# Designing a minibinder against a DNA-binding protein

The target is a DNA-binding protein, possibly just one domain of it.

Target sequence: MEIPEFSEIKQELSELKTMIAADKSSKDFDDLFPSLWYNDEECWKKKGGMAFSTYRSNRYYQCKGGIPDAKVGGRKVWSRDSVMEWVKLSDSELPEYHKKYKTGAKQR

Its site combines a helix bearing both hydrophobic and charged residues, a loop of aromatic, aliphatic and acidic side chains, and a neighbouring lysine-rich stretch. The starting binder has 92 residues and meets this surface mainly through helices 3 and 4.

Starting binder: SSKKAKEIRKDLFEIAKSAPKESPDEIIKSVKRNIKRIKNLPDKEEKEELVHLLMAIGKALIKLYKKRYSGKEYKKIKRKIKKLRMELFRLL

Modelled complex:
């Protein structure tokens, strides 16, 4: 790694401030959610925090309780909006979420 | 207003200020520490503001490091920071 010159450091700090302000206000998440549709494994990766085998066996922790937004080639898929809403949910928010979408999923 | 949230906000700006002079590994360690501090905040509004701030800092770090690193090294750094930005998104 090369040590930057003092003037280069000042410019980089100015550019960082500008980028931070612009990105904070835009709230653009396309880099995190580039696809329109997500399968069950992709949903699991976005959610994090459990093994895939645990995720697959427990509808309660799955996006929309395992009820897909669509099927593509017979495979269940969920929309970007559904995944974005769902990944942000804490465990305490899951009961109301499952009620909202009438999933019937229960915590075991 | 929360004293803890103000301390975290100050520390987040220090990450941005330090980034040109510190190694990516040290900056990533600092980001990880602050994700935990933000997660533990009780106030939702303060938490969301700090999440958005740190997500923005993370994106700026990717642009900074793109100028300084290439090939596999940049890809490794970018992947680590994107993973942390996803952790932050989950807190919203």
């Amino acid at each position: 790694m090369e040590i930057p010159e003092f003037s280069e450091i000042k410019q980089e700090l100015s550019e960082l401030k500008t980028m931070i302000a612009a990105d904070k206000s835009s709230k653009d998440f396309d880099d995190l959610f580039p696809s329109l549709w997500y399968n069950d494994e992709e949903c699991w990766k976005k959610k994090g925090g459990m093994a895939f085998s645990t995720y697959r066996s427990n509808r309660y922790y799955q996006c929309k309780g395992g009820i897909p937004d669509a099927k593509v080639g017979g495979r269940k898929v969920w929309s970007r909006d559904s995944v974005m809403e769902w990944v942000k949910l804490s465990d305490s928010e899951l009961p109301e979420y499952h009620k909202k979408y009438k999933t019937g999923a229960k915590q075991r | 207003s929360s004293k803890k949230a103000k301390e975290i906000r100050k520390d987040l700006f220090e990450i941005a200020k330090s980034a040109p002079k510190e190694s990516p590994d040290e900056i990533i360690k600092s980001v990880k520490r602050n994700i935990k501090r933000i997660k533990n905040l009780p106030d939702k509004e303060e938490k969301e503001e700090l999440v958005h701030l740190l997500m923005a800092i993370g994106k700026a770090l990717i642009k900074l490091y793109k100028k300084r690193y290439s090939g596999k090294e940049y890809k490794k750094i970018k992947r680590k920071i994107k993973k942390l930005r996803m952790e932050l998104f989950r807190l919203l």

All structures and binding outcomes here are computed predictions, and none has been measured. Each variant edits the current lead, which is initially the starting binder. Residues belong to the binder unless marked as the target's.

## 1. K63->F + K82->L

K63 in helix 3 rests against target M19, and K82 in helix 4 hydrogen-bonds to the backbone of target D31. What happens when both become hydrophobic?

The variant ranks far lower and cannot be placed reliably on the target, so contacts do not show which edit is responsible.

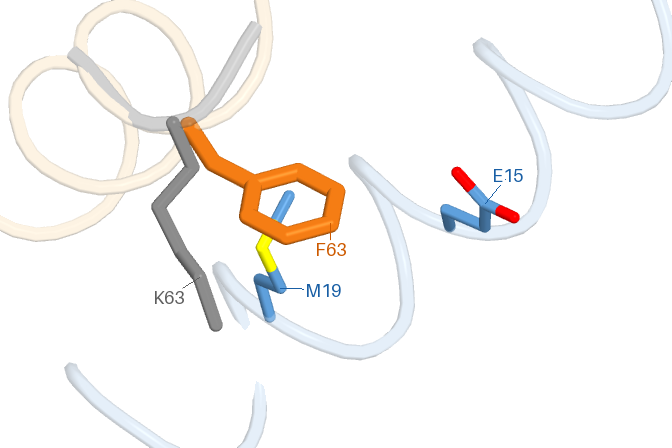
K63->F, overlaid on the earlier pose near target E15 and M19, with the old side chain gray, the new one orange and target residues blue. Dashes in these pictures mark polar contacts in a single prediction; the text goes by what most predictions agree on, which may be fewer bonds.

## 2. A60->W + L92->D

A60 in helix 3 touches target M19, and the terminal L92 touches target F29. How do tryptophan and aspartate fare there?

They are predicted to be severely damaging. No dependable pose emerges; tryptophan may be too large for the space against the target helix.

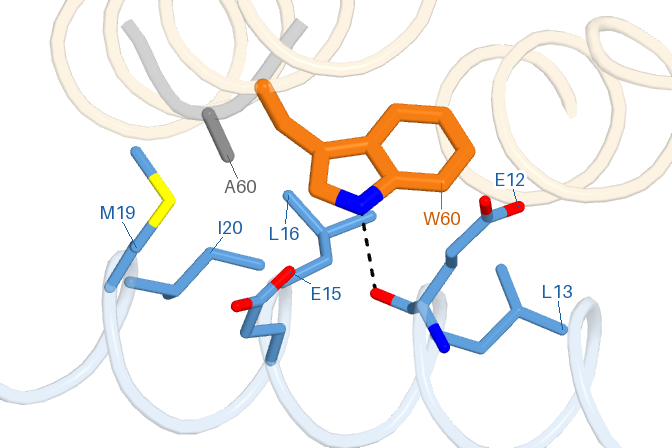
A60->W beside target L16, M19 and I20.

## 3. K21->E + I57->V

K21 in helix 1 grazes target I9, while I57 in helix 3 meets target I20. What follows from reversing one's charge and shortening the other?

This variant ranks lower. Neither new residue holds a steady target contact, and K59 loses its salt bridge to target D23. Valine may be too short to reach target I20.

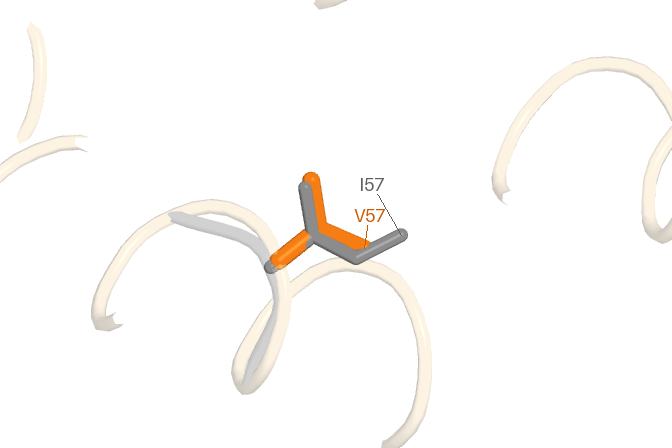
I57->V, with the old binder overlaid on the new pose and no target residue near enough to draw.

## 4. K17->E + L92->N

K17 in helix 1 brushes target L13, and L92 lies against target F29. What do an acid and an amide do here?

The pair is predicted to be tolerated, ranking about level, and the current lead stays. E17 settles against target L13, N92 meets target K88, and P20 gains target E12. These contacts may offset the one given up.

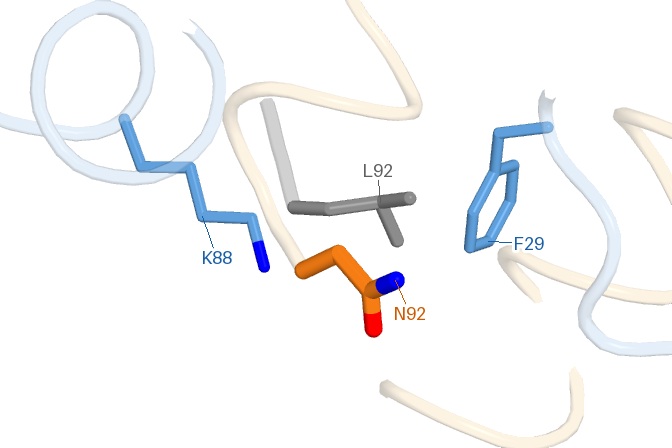
L92->N with target F29 and K88.

## 5. A60->Y + R85->I

A60 touches target M19, and R85 in helix 4 forms a salt bridge with target D31. How do tyrosine and isoleucine compare?

The variant ranks far lower, with no reliable pose. A second aromatic failure at position 60 suggests crowding, although isoleucine also cannot form the salt bridge.

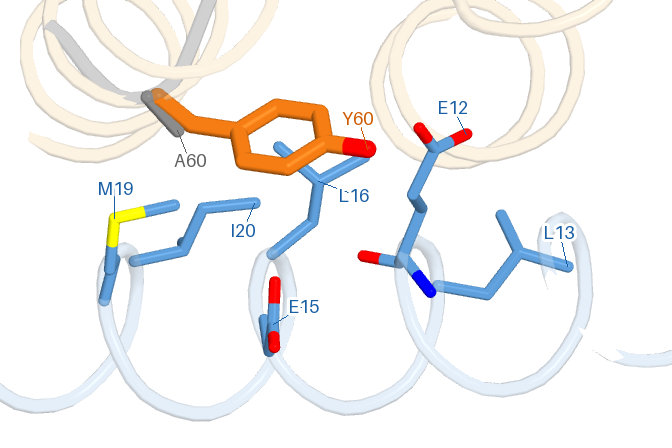
A60->Y, overlaid on the earlier pose near target L16, M19 and I20.

## 6. R68->K + M86->I

R68 in helix 3 pairs with target E12, and M86 in helix 4 contacts target F33 and V87. Do conservative replacements matter?

These are predicted to be damaging. K68 only grazes target E12, while I86 touches target L32 and F33 but not V87. Nearby, R85 gains target L32 as F89 loses it. Reach and shape probably count even when charge and hydrophobicity are preserved.

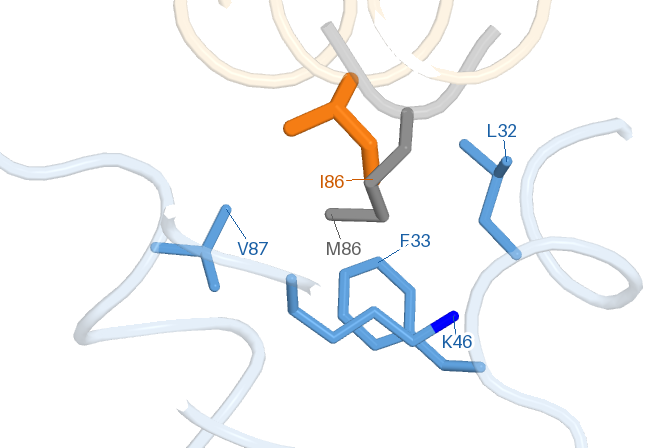
M86->I among target L32, F33, K46 and V87.

## 7. K59->W + R85->N

K59 in helix 3 forms a salt bridge with target D23, as R85 does with target D31. What if both become neutral?

The result ranks far lower and has no trustworthy placement. This acidic part of the target plausibly needs positive partners, though tryptophan's bulk could also interfere.

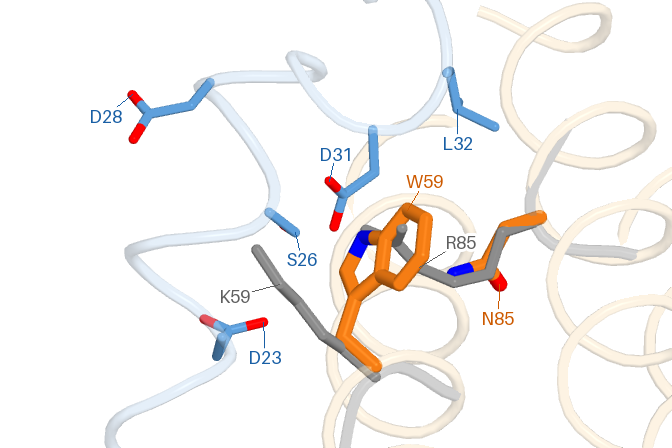
K59->W + R85->N near target D23, D28 and D31.

## 8. K17->E + K82->L

K17 brushes target L13, and K82 bonds to the backbone of target D31. How do these previously seen edits behave together?

The combination is predicted to be advantageous and becomes the current lead. Binder E17 forms a salt bridge with target K17, and L82 rests on target D31. L53 gains target K24, while K59 gains a salt bridge and a backbone hydrogen bond with target D28.

Better charge pairing may explain the gain, though neither edit is tested alone. In hindsight, K63->F looks the likelier problem in variant 1.

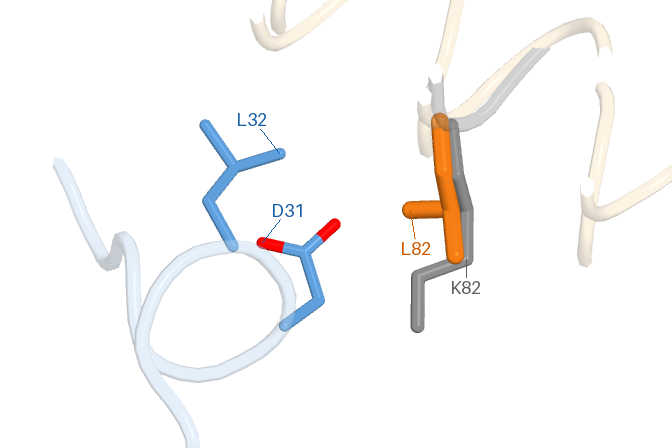
K82->L beside target D31 and L32.

## 9. M55->Q + R68->M

M55 in helix 3 lies against target F29, and R68 pairs with target E12. What comes of making the first polar and the second uncharged?

The variant ranks far lower. Q55 still touches target F29, but M68 has no steady partner. The binder shifts, gaining contacts around target I20 while losing others at target L16, K24 and K27. The R68 salt bridge may help hold it in register.

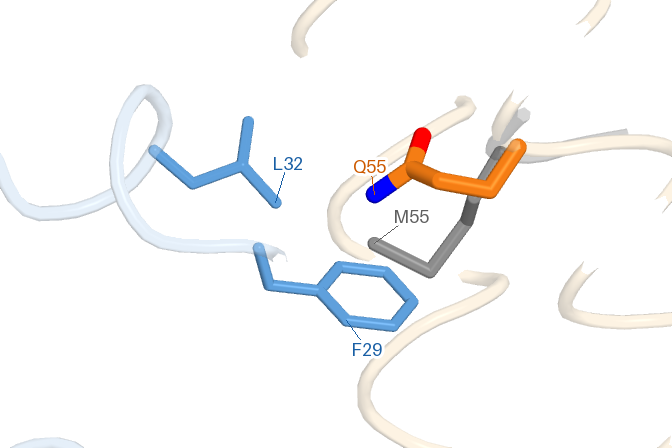
M55->Q with target F29 and L32.

## 10. H52->A + L53->Y

In helix 3, H52 touches target K27 and L53 touches target K24. What if one shrinks while the other grows?

The exchange is predicted to be tolerated, leaving the current lead in place. A52 merely skims target K24, whereas Y53 covers target I20 and K24, perhaps compensating for the histidine.

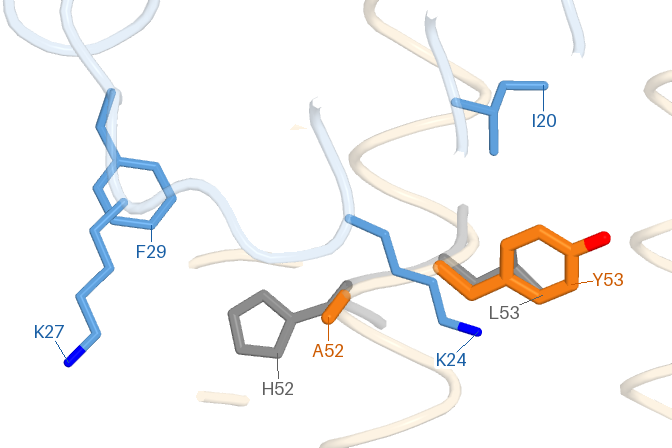
H52->A + L53->Y near target I20, K24 and K27.

## 11. P20->I + L53->D

P20 in helix 1 contacts target L13 and L16, and L53 leans on target K24. How do isoleucine and aspartate fare?

This variant ranks higher and becomes the current lead. Binder I20 sits against target I9, E12 and L13. D53 keeps the contact with target K24 and adds a salt bridge to it. E17 also gains target L13, and K63 pairs with target D23, although L64 loses target L16. Both hydrophobic fit and charge pairing may contribute.

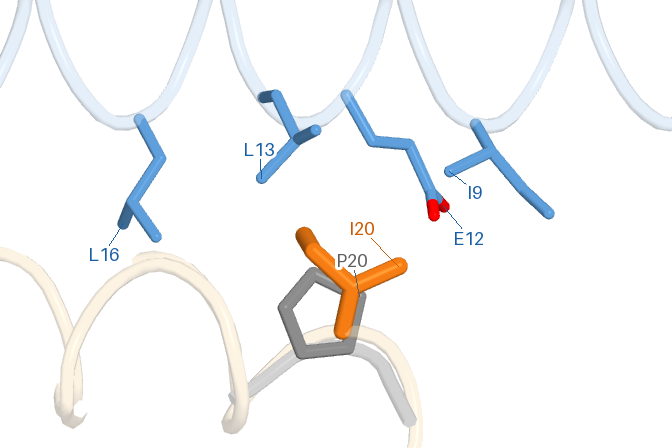
P20->I among target I9, E12, L13 and L16.

## 12. R79->S + R90->K

In helix 4, R79 has no steady target contact, while R90 hydrogen-bonds to the backbone of target K45, K46 and K47. What does replacing both arginines do?

It is predicted to be severely damaging, and no reliable pose remains. Lysine keeps the charge but probably cannot reproduce the spread of hydrogen bonds from arginine's guanidinium group.

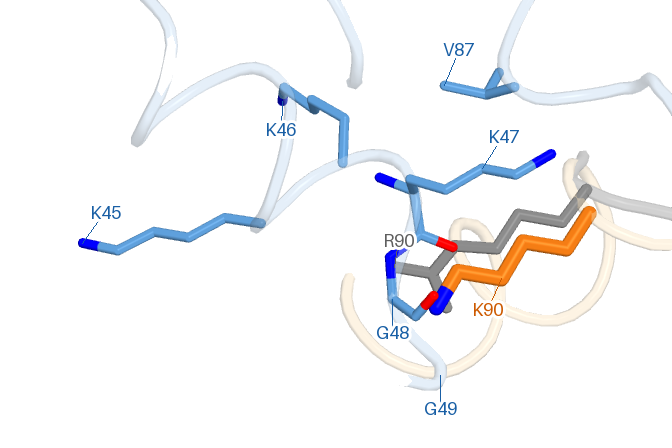
R90->K, overlaid on the earlier pose near target K45, K46 and K47.

## 13. M86->F + R90->K

M86 now contacts target L32, F33 and K46, beside the target backbone held by R90. How does K90 fare with an aromatic neighbour?

The variant ranks far lower, without a dependable pose. Any effect of phenylalanine cannot be separated from that of R90->K.

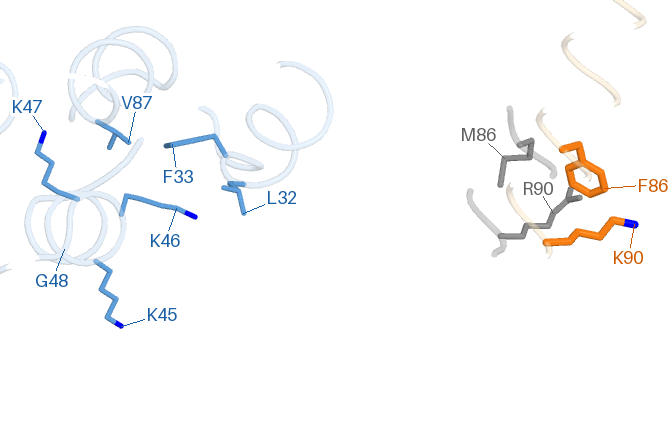
M86->F + R90->K near target L32, F33 and K45 to K47.

## 14. I35->V + R90->K

I35 in helix 2 makes no lasting target contact, while R90 holds the backbone of target K45 to K47. What does this pairing give?

Again the variant ranks far lower and cannot be placed with confidence. Three failures with different companions point to R90->K as the likely cause.

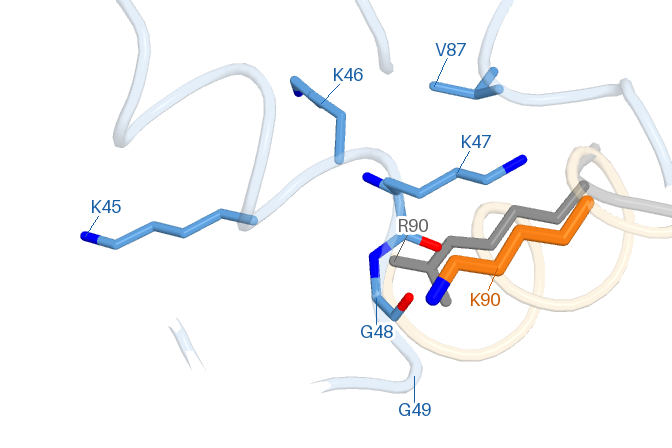
R90->K, overlaid on the earlier pose beside target K45 to G49 and V87.

## 15. K67->R + L92->R

K67 in helix 3 pairs with target E15, and L92 now rests on target K88. What happens with arginine at both?

The edits are predicted to be severely damaging. Repulsion between R92 and target K88 is possible, but there is no reliable pose to support this.

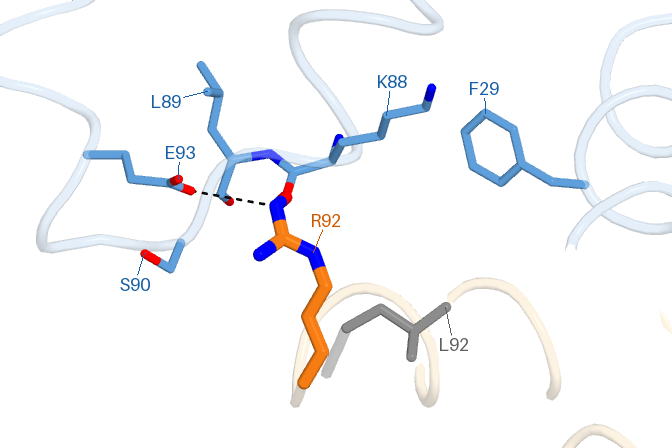
L92->R near target F29, K88 and E93.

## 16. A16->G + I20->A

A16 in helix 1 grazes target L16 and I20, while binder I20 contacts target I9, E12 and L13. What does trimming both do?

The variant ranks far lower. G16 only brushes target L13, and A20 has no steady contact. Salt bridges from E49 to target K24 and from K63 to target D23 disappear. Lost packing may loosen the interface, and glycine may also destabilize the helix.

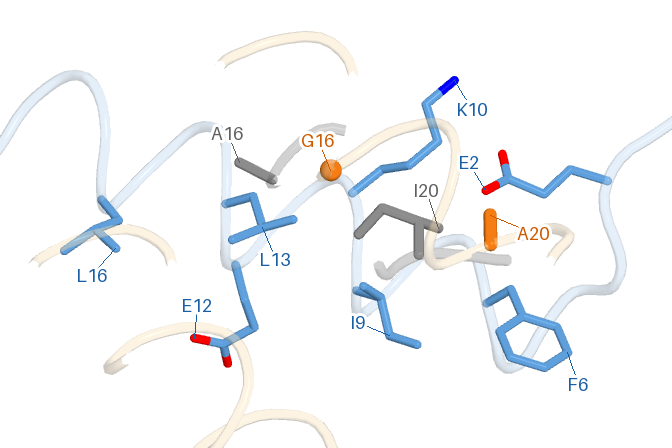
A16->G + I20->A near target I9, E12, L13 and L16.

## 17. I20->A + A56->V

Binder I20 meets target I9, E12 and L13, and A56 in helix 3 meets target I20, D23 and K24. What if bulk is removed from one and added to the other?

This is predicted to be severely damaging. A20 scarcely reaches target I9, V56 retains only target I20, and E49 loses its salt bridge. The repeated I20->A is a likely contributor, though valine may also crowd a close fit.

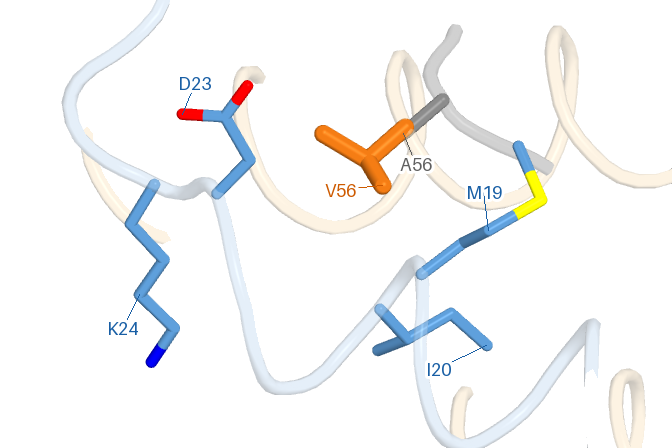
A56->V beside target M19, I20, D23 and K24.

## 18. L82->F + R90->T

L82 rests on target D31, and R90 bonds to the backbone of target K45 to K47. How do phenylalanine and threonine compare?

The variant ranks far lower, with no trustworthy pose. Threonine is probably too short to replace arginine's hydrogen bonds, and the effect of F82 remains unresolved.

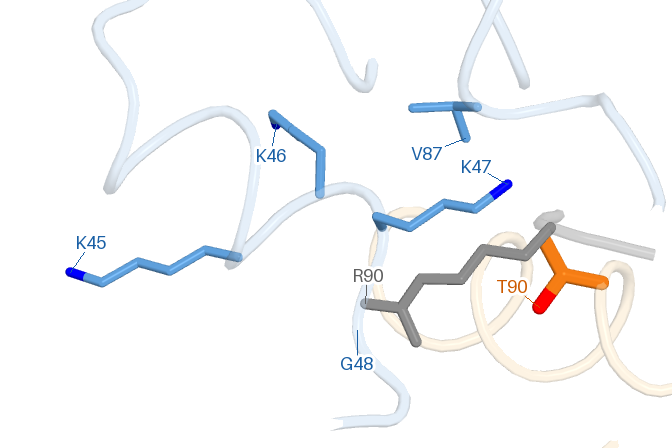
R90->T near target K45, K46, K47 and V87.

## What this target wants from a binder

The best design is variant 11, carrying K17->E + P20->I + L53->D + K82->L. It ranks far higher than the start, and its interface is predicted with confidence.

Final binder: SSKKAKEIRKDLFEIAESAIKESPDEIIKSVKRNIKRIKNLPDKEEKEELVHDLMAIGKALIKLYKKRYSGKEYKKIKRKILKLRMELFRLL

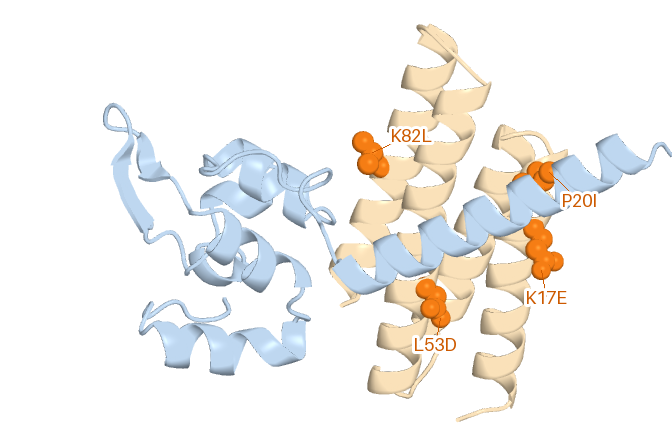
The whole final complex, with the target pale blue, the binder pale orange and side chains that differ from the start as orange spheres.

Along the target helix, the predictions favor a substantial hydrophobic residue at binder position 20, isoleucine at 57, and small side chains at 56 and 60. Around these they favor complementary charges: E49 and D53 for target K24, K59 for target D28, K63 for target D23, K67 for target E15, and R68 for target E12. E17 and L82 are favored as a pair.

At the target loop, the modelled interface uses R85 against target D31 and the hydrophobic M55, M86 and F89 across target F29, L32 and F33, although F89 is never edited. Arginine at 90, bonding to the backbone of the target's lysine-rich stretch, is the most consistently supported preference.

The predictions argue against replacing R90, shrinking binder I20, placing aromatics at 60, or removing the positive partners of the target's acids. Because every variant carries two edits, these single-position lessons remain inferences.